The target was a pentatricopeptide repeat-containing protein from the flowering plant group Pentapetalae, or possibly one domain of it. The site consisted of helices with exposed hydrophobic side chains, bordered by a loop carrying charged residues.

Target sequence: MVMKGLVPSVVTYNLLINGWCKNGDVDKAVTCLSRIVGEAREPNVITYTMLIGGLCNAGRIDDALMIWNNMAKIGCAPNRITFNTLVTGLCKCGRTAEAVVYLREMEEKGMKPEIPVYSAVMCALISKLNLPNAT

The binder was a nanobody (VHH), which began as: QVQLQESGGGLVQAGGSLRLSCAASGRTFSNYRMGWFRQAPGTEREFVAAILWSNGRTYYADSVKGRFTISIDKAKNTVYLQMNSLKPEDTAVYYCAALRLNSLYGLYQYWGQGTQVTVSS

This is the structural model for those sequences.
Amino acid sequence: MVMKGLVPSVVTYNLLINGWCKNGDVDKAVTCLSRIVGEAREPNVITYTMLIGGLCNAGRIDDALMIWNNMAKIGCAPNRITFNTLVTGLCKCGRTAEAVVYLREMEEKGMKPEIPVYSAVMCALISKLNLPNAT
Amino acid sequence: QVQLQESGGGLVQAGGSLRLSCAASGRTFSNYRMGWFRQAPGTEREFVAAILWSNGRTYYADSVKGRFTISIDKAKNTVYLQMNSLKPEDTAVYYCAALRLNSLYGLYQYWGQGTQVTVSS
Repeated sequence: MVMKGLVPSVVTYNLLINGWCKNGDVDKAVTCLSRIVGEAREPNVITYTMLIGGLCNAGRIDDALMIWNNMAKIGCAPNRITFNTLVTGLCKCGRTAEAVVYLREMEEKGMKPEIPVYSAVMCALISKLNLPNAT
Repeated sequence: QVQLQESGGGLVQAGGSLRLSCAASGRTFSNYRMGWFRQAPGTEREFVAAILWSNGRTYYADSVKGRFTISIDKAKNTVYLQMNSLKPEDTAVYYCAALRLNSLYGLYQYWGQGTQVTVSS
């Protein structure tokens, strides 16, 4: 029996990563990334975007930023979805000033943010105005 | 102190060939993935090829598949990129990079300074 067609592609790993992230198993999703590189494959923008989203949802925003910075080093350019994912994640974690910086970068790169992304930033900014003494 | 030093770049006519070398030093690389990346002026850096040091398993970007070959000479601690059927769009600075396989987020820890490849039409 020839098993050649059963070797996972990056597309197959991306499906697994998506499933693990949806279940909240972000450590298993990160393990899939390690398998991609250990099988001499190259992760793509979809791979990194899903991991950023999963890490943000797990409250691990600094790990998500680590992946973001790696994308820059290897020239894996963030797309609109990557930016939306990070900006929304930063807002949810209360890091609204940083979210504004990335939103501005998105616009400077010629990517028009979607209305839900603008709304997330605006809602986060309004929340900070309504809680000026939240220490 | 890990060092990656590229060499072998230069000017070549379209359809020609070049071989790039990446001399690696400063540690044992048996648990590393070695890669080649390239960057043309005004563009983002781009993945070209990767090889696992231990077993020689390779992976290529679609744009170079069938034209480029990555290889390792373990005795010389050197990674090669054989580039055949070169096209003007292959013009770029080529970088060697090293990634430790137990890295959690697939981060390349070490990068060379780059070598210029120019393909004239």

Numbering runs sequentially along each chain and follows no antibody scheme. All structures and binding effects described here were predicted by computation, and none was measured in an experiment.

In the starting model, the binder's CDR3 lay across the target helices, meeting V30, V37, M66, I67 and N70. CDR1 and CDR2 faced the target stretch from V37 to E42, where a helix ran into the loop. The binder's framework also took part, with F37, R45 and W111 gathered around target K73 and I74. Each trial made one mutation in the best design so far, called the parent sequence, and was compared with it.

## Trial 1: R33Y

With R33Y in CDR1, predicted affinity fell sharply. The binder's arginine had formed a salt bridge with target E42, hydrogen-bonded to the backbone of target V37 and R41, and rested against V37. The tyrosine variant could not be placed reliably on the target, so its contacts were unknown. Tyrosine lacks both the positive charge and the multiple hydrogen-bond donors of arginine, which probably accounted for the loss. R33 was retained.

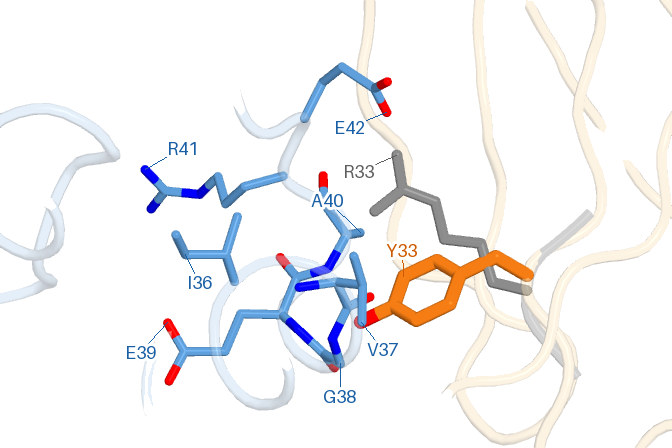
R33Y laid onto the parent's pose near target V37, R41 and E42, with the old side chain in gray, the new one in orange and target residues in blue. These views use one predicted model apiece and draw its polar contacts as dashes; some don't hold up in repeat predictions, and the text doesn't count them.

## Trial 2: Y59L

The CDR2 mutation Y59L was expected to enhance affinity. Leucine lay against the same target loop residues as tyrosine had, A40, R41 and E42, while elsewhere binder R45 lost its packing against target I74. These contacts did not explain the gain, although a smaller aliphatic side chain may have fitted the loop more comfortably than a rigid ring. Y59L entered the parent sequence.

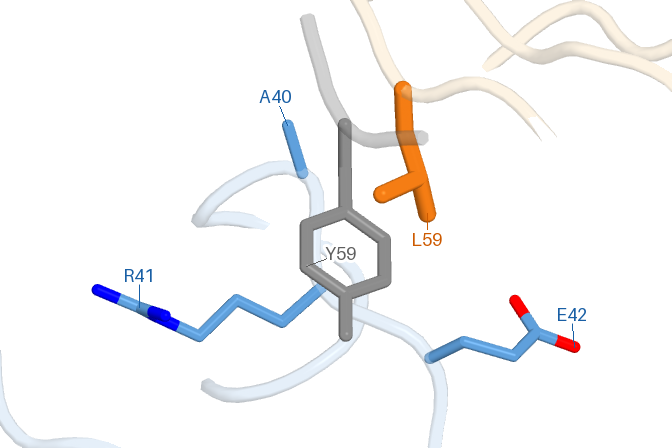
Y59L beside target residues A40, R41 and E42.

## Trial 3: G106P

Predicted affinity rose with G106P in CDR3. Glycine had offered a backbone hydrogen bond to target N70, whereas proline nestled against target L33, S34 and V37. Its neighbors in the binder adjusted as well: L107 gained contact with target I67, S103 lost a backbone hydrogen bond to target S34, and Y108 came away from target I74.

The new nonpolar packing seemed to outweigh these losses. Proline also restricts the backbone far more than glycine does, which may have reduced the cost of ordering CDR3 on binding. G106P was carried forward with Y59L.

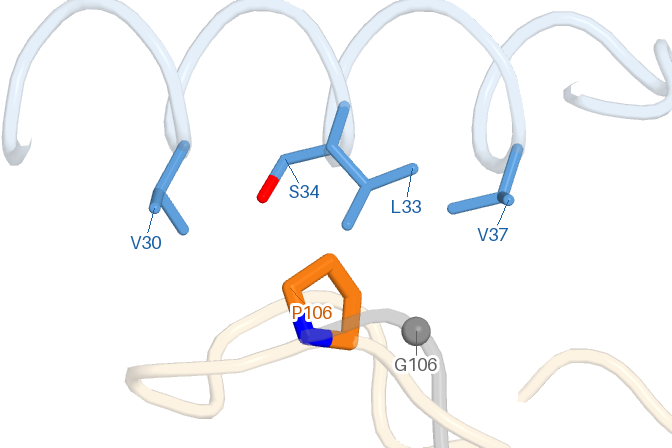
G106P with target V30, L33, S34 and V37.

## Trial 4: L101G

The L101G variant was predicted to bind far worse. This CDR3 leucine had leaned on target V37, and with glycine in its place no dependable bound arrangement emerged. Removing the side chain probably uncovered hydrophobic surface, and the added backbone freedom may have loosened the loop. The parent sequence kept L101.

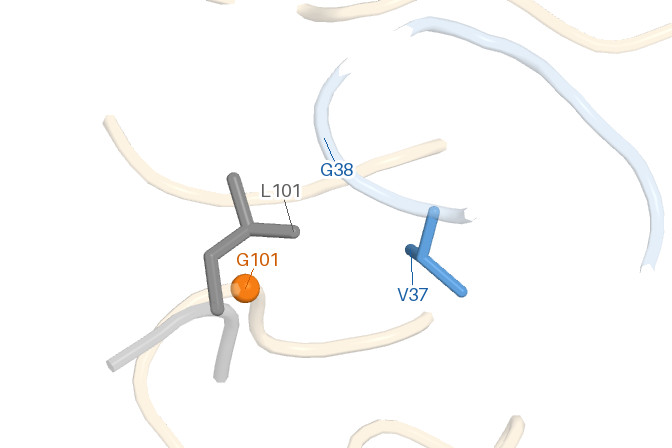
L101G next to target V37 and G38.

## Trial 5: T58I

T58I in CDR2 left predicted affinity about the same. Threonine only grazed target A40, and isoleucine did no more. Extra hydrophobicity generally helps when there is a surface to bury it against, and this position appeared to offer little. The mutation was not kept.

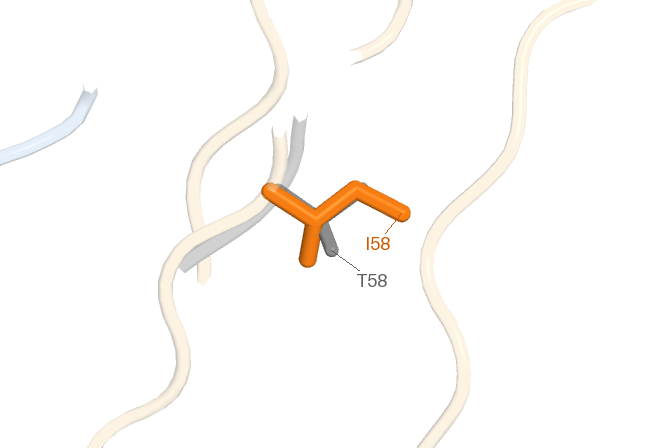
T58I, with no target residue near enough to be drawn.

## Trial 6: L59W

Predicted affinity was lower with L59W. Tryptophan still met target A40 and R41 but lost the contact that leucine had made with E42. Leucine had now outperformed both tyrosine and tryptophan here, suggesting that this part of the target loop suited a compact side chain better than a broad aromatic one. L59 stayed.

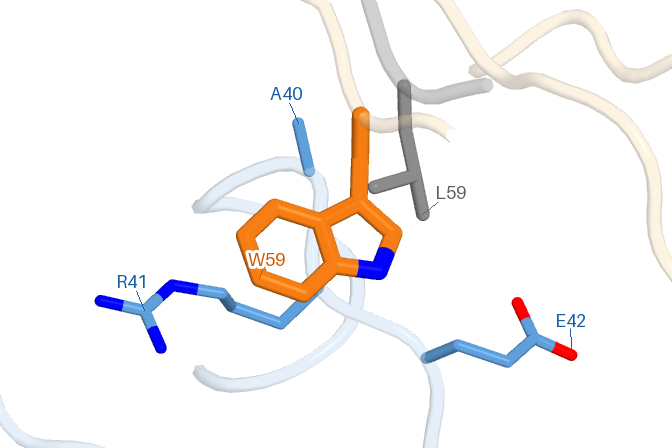
L59W alongside target A40, R41 and E42.

## Trial 7: R33V

R33V was expected to reduce affinity greatly. Valine is short and nonpolar, so it could supply neither the salt bridge to target E42 nor the side-chain hydrogen bonds to the backbone of target V37 and R41. The modelled complex was too uncertain to show what it did instead. Hydrophobic character alone appeared insufficient at this position, and the mutation was discarded.

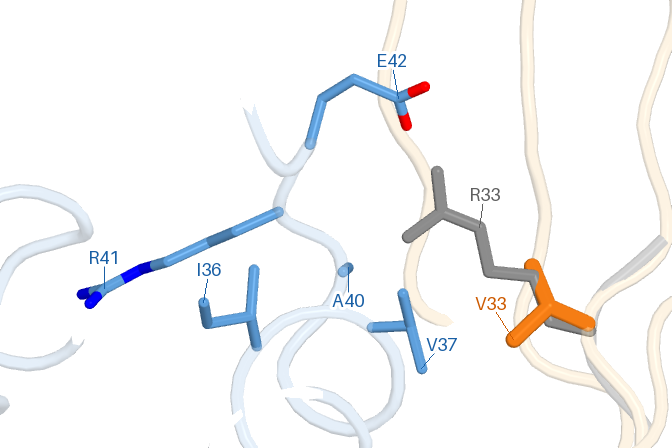
R33V superimposed on the parent's pose, near target V37, R41 and E42.

## Trial 8: R33N

Predicted affinity dropped steeply with R33N, and the parent sequence was unchanged. Once again the variant had no trustworthy placement on the target. Asparagine can donate hydrogen bonds, but it is neutral and much shorter than arginine. Aromatic, aliphatic and polar replacements had all fared badly, so the position likely depended on arginine's combination of reach, donors for the target backbone and a charge complementary to target E42.

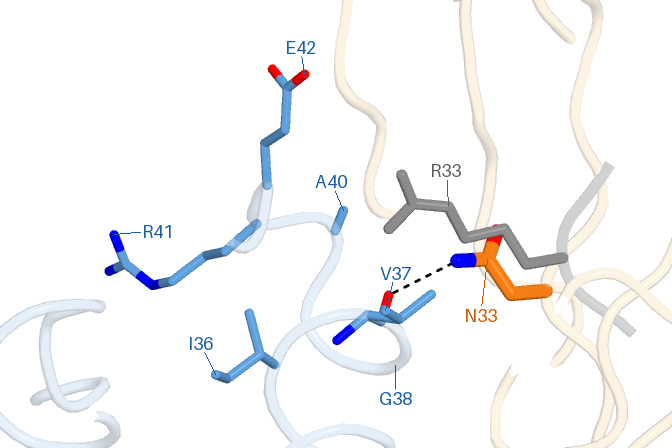
R33N with nearby target residues, including V37, R41 and E42.

## Trial 9: Y105L

The binder carrying Y105L in CDR3 was predicted to bind better. Tyrosine had touched target V30, L55, D63 and M66 and had hydrogen-bonded to R60 and D63. Leucine kept the packing against V30, D63 and M66 but gave up L55 and the hydrogen bonds.

With no new contact, the reason for the improvement was unclear. One possibility was that the polar interactions were worth little, since hydrogen bonds to exposed charged residues compete with water, and that leucine matched the nonpolar surface of target V30 and M66 well. Y105L joined Y59L and G106P in the parent sequence.

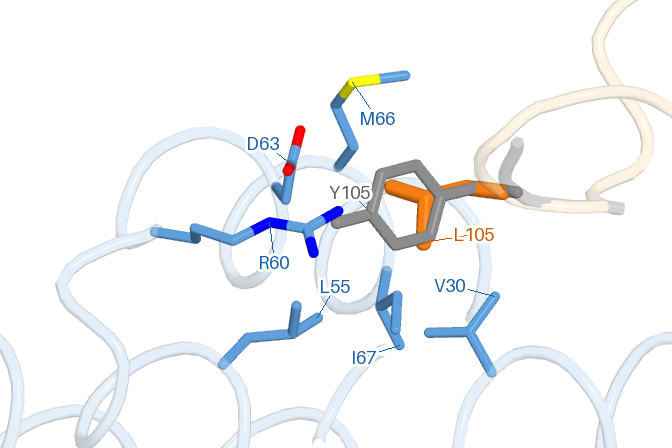
Y105L among target V30, L55, R60, D63, M66 and I67.

## Trial 10: L107T

Predicted affinity fell with L107T. This CDR3 leucine had spanned target M66, I67 and N70, while threonine reached only N70. The shorter, more polar side chain presumably left the hydrophobic patch at M66 and I67 poorly covered. The mutation was dropped.

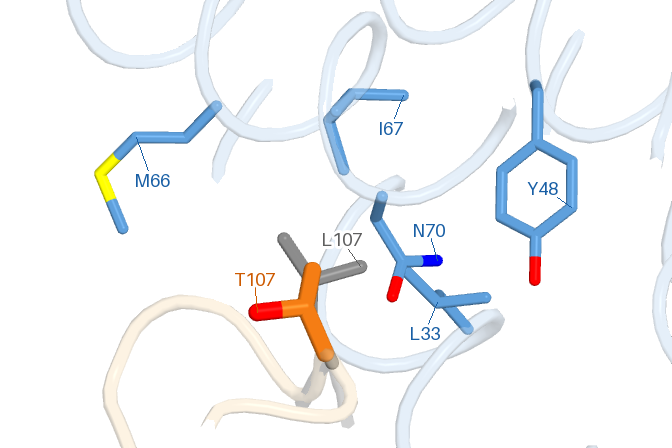
L107T facing target M66, I67 and N70.

## Trial 11: L52I

The CDR2 variant L52I was predicted to bind about as well as the parent sequence. Both side chains sat against target G38 and A40. Leucine and isoleucine share their size and hydrophobic character, and these small target residues seemed to tolerate the difference in branching. L52 was left in place.

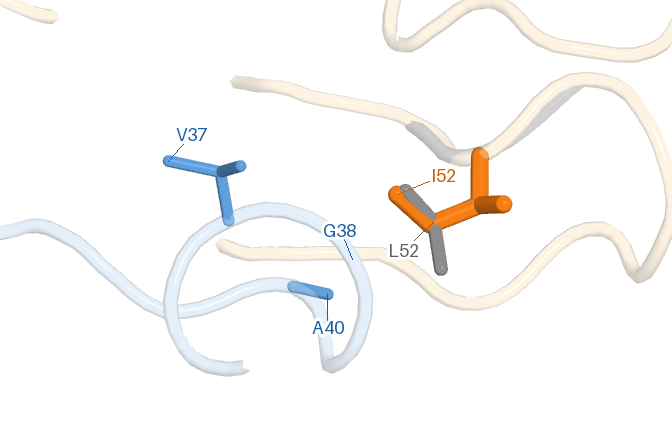
L52I near target V37, G38 and A40.

## Trial 12: L107Y

With L107Y, predicted affinity was much lower. Tyrosine preserved leucine's contacts with target M66 and N70 but lost I67. That loss alone did not explain the size of the effect, because threonine had lost more packing at a smaller cost. The bulky ring may have fitted poorly against the helix, or its hydroxyl may have been buried without a partner. The parent sequence kept leucine.

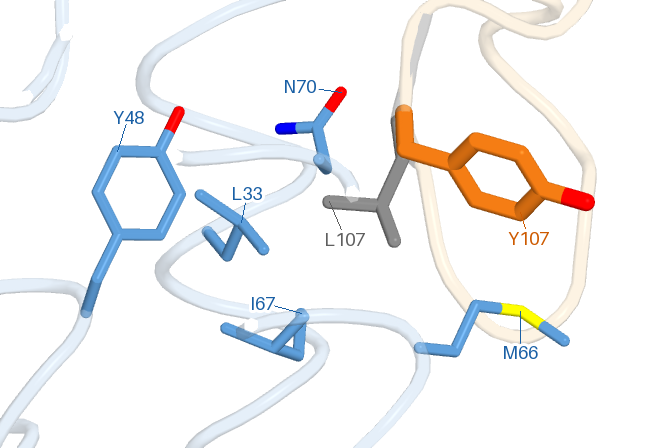
L107Y with target L33, Y48, M66, I67 and N70.

## Trial 13: R57N

R57N in CDR2 was expected to have little effect on affinity. In the parent sequence, arginine rested on target A40, which asparagine scarcely reached. Unlike binder R33, this arginine made no salt bridge or hydrogen bond with the target, which may explain why the same substitution was tolerated here. It was not carried forward.

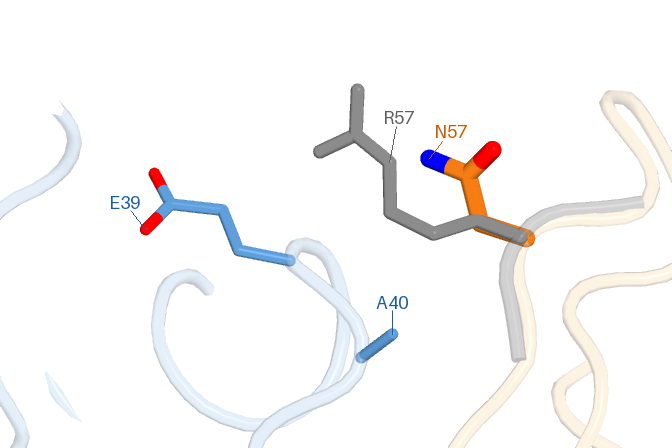
R57N beside target E39 and A40.

## Trial 14: L101I

Predicted affinity held roughly steady with L101I. Leucine's contact with target V37 gave way to packing against G38 and a backbone hydrogen bond to S34, and binder P106 also lost touch with target V37. The gains and losses apparently balanced. Set beside the glycine result, this suggested that position 101 needed a substantial hydrophobic side chain but allowed some variation in shape. L101 remained.

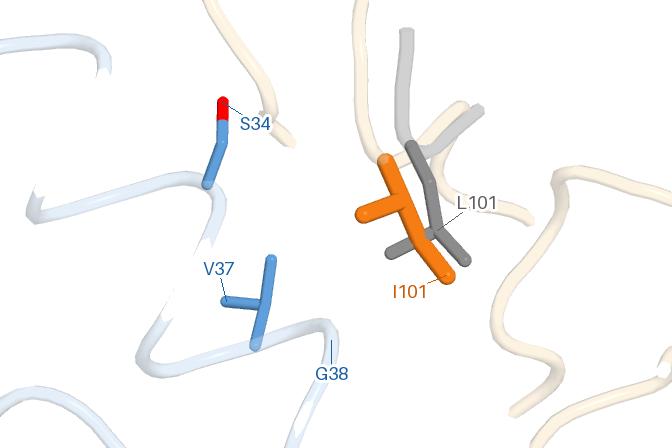
L101I next to target S34, V37 and G38.

## Trial 15: L107S

The L107S variant was predicted to bind much worse and was set aside. Serine kept contact with target N70 but lost M66 and I67, and binder L52 also parted from target G38. Serine has even less nonpolar surface than threonine, which could account for its larger penalty. Every replacement tried at position 107 had lost target I67, pointing to a need for both the size and the shape of leucine.

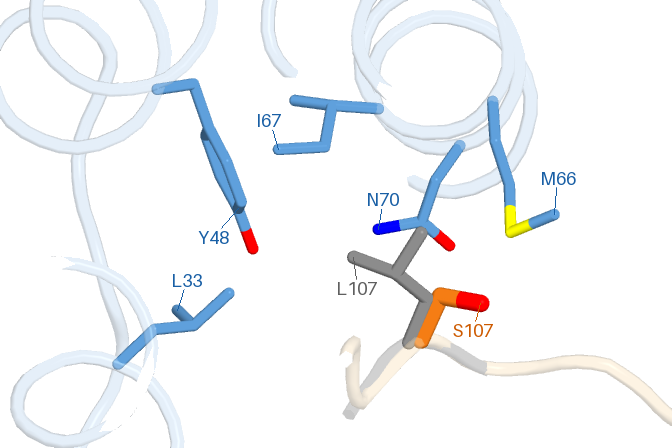
L107S opposite target M66, I67 and N70.

## Trial 16: L104W

L104W in CDR3 produced no appreciable change in predicted affinity. Leucine had only brushed target V30, whereas tryptophan lay against V30, R60 and D63. The wider contact brought no evident benefit, perhaps because shielding charged residues from water offset the added packing. The mutation was not adopted.

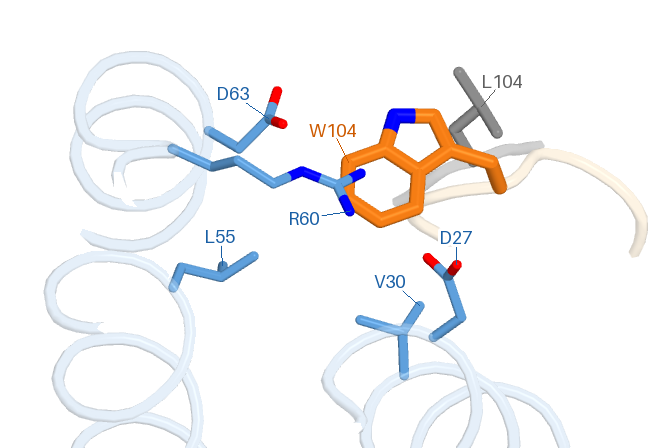
L104W near target D27, V30, L55, R60 and D63.

## The resulting design and the target's preferences

The best design was Y59L/G106P/Y105L. Its predicted affinity was far higher than that of the starting nanobody, and its interface was modelled with confidence.

Final sequence: QVQLQESGGGLVQAGGSLRLSCAASGRTFSNYRMGWFRQAPGTEREFVAAILWSNGRTLYADSVKGRFTISIDKAKNTVYLQMNSLKPEDTAVYYCAALRLNSLLPLYQYWGQGTQVTVSS

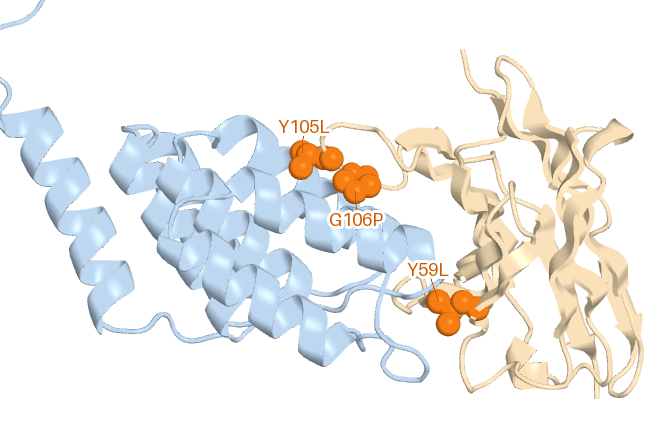
The final complex, with the target in pale blue, the binder in pale orange and the Y59L/G106P/Y105L side chains as orange spheres.

At the target loop, the predictions favored arginine at binder position 33, where it paired with target E42 and hydrogen-bonded to the backbone of V37 and R41. Nearby, they preferred leucine to an aromatic residue at binder position 59 and accepted either leucine or isoleucine at 52.

Along the target helices, they favored a CDR3 with moderately sized nonpolar side chains: leucine or isoleucine at 101 near target V37 and G38, leucine at 105 against V30 and M66, proline at 106 against L33, S34 and V37, and leucine at 107 over M66, I67 and N70. The binder's framework residues F37, R45, F47 and W111 also contacted the target, but their importance was untested.

The mutations tried at binder positions 57, 58 and 104 made little predicted difference, even when they enlarged the contact surface. The changes to avoid, according to the predictions, were replacing R33 with a neutral residue, removing the side chain at 101, putting tryptophan at 59, and exchanging L107 for either a small polar residue or a bulky aromatic one.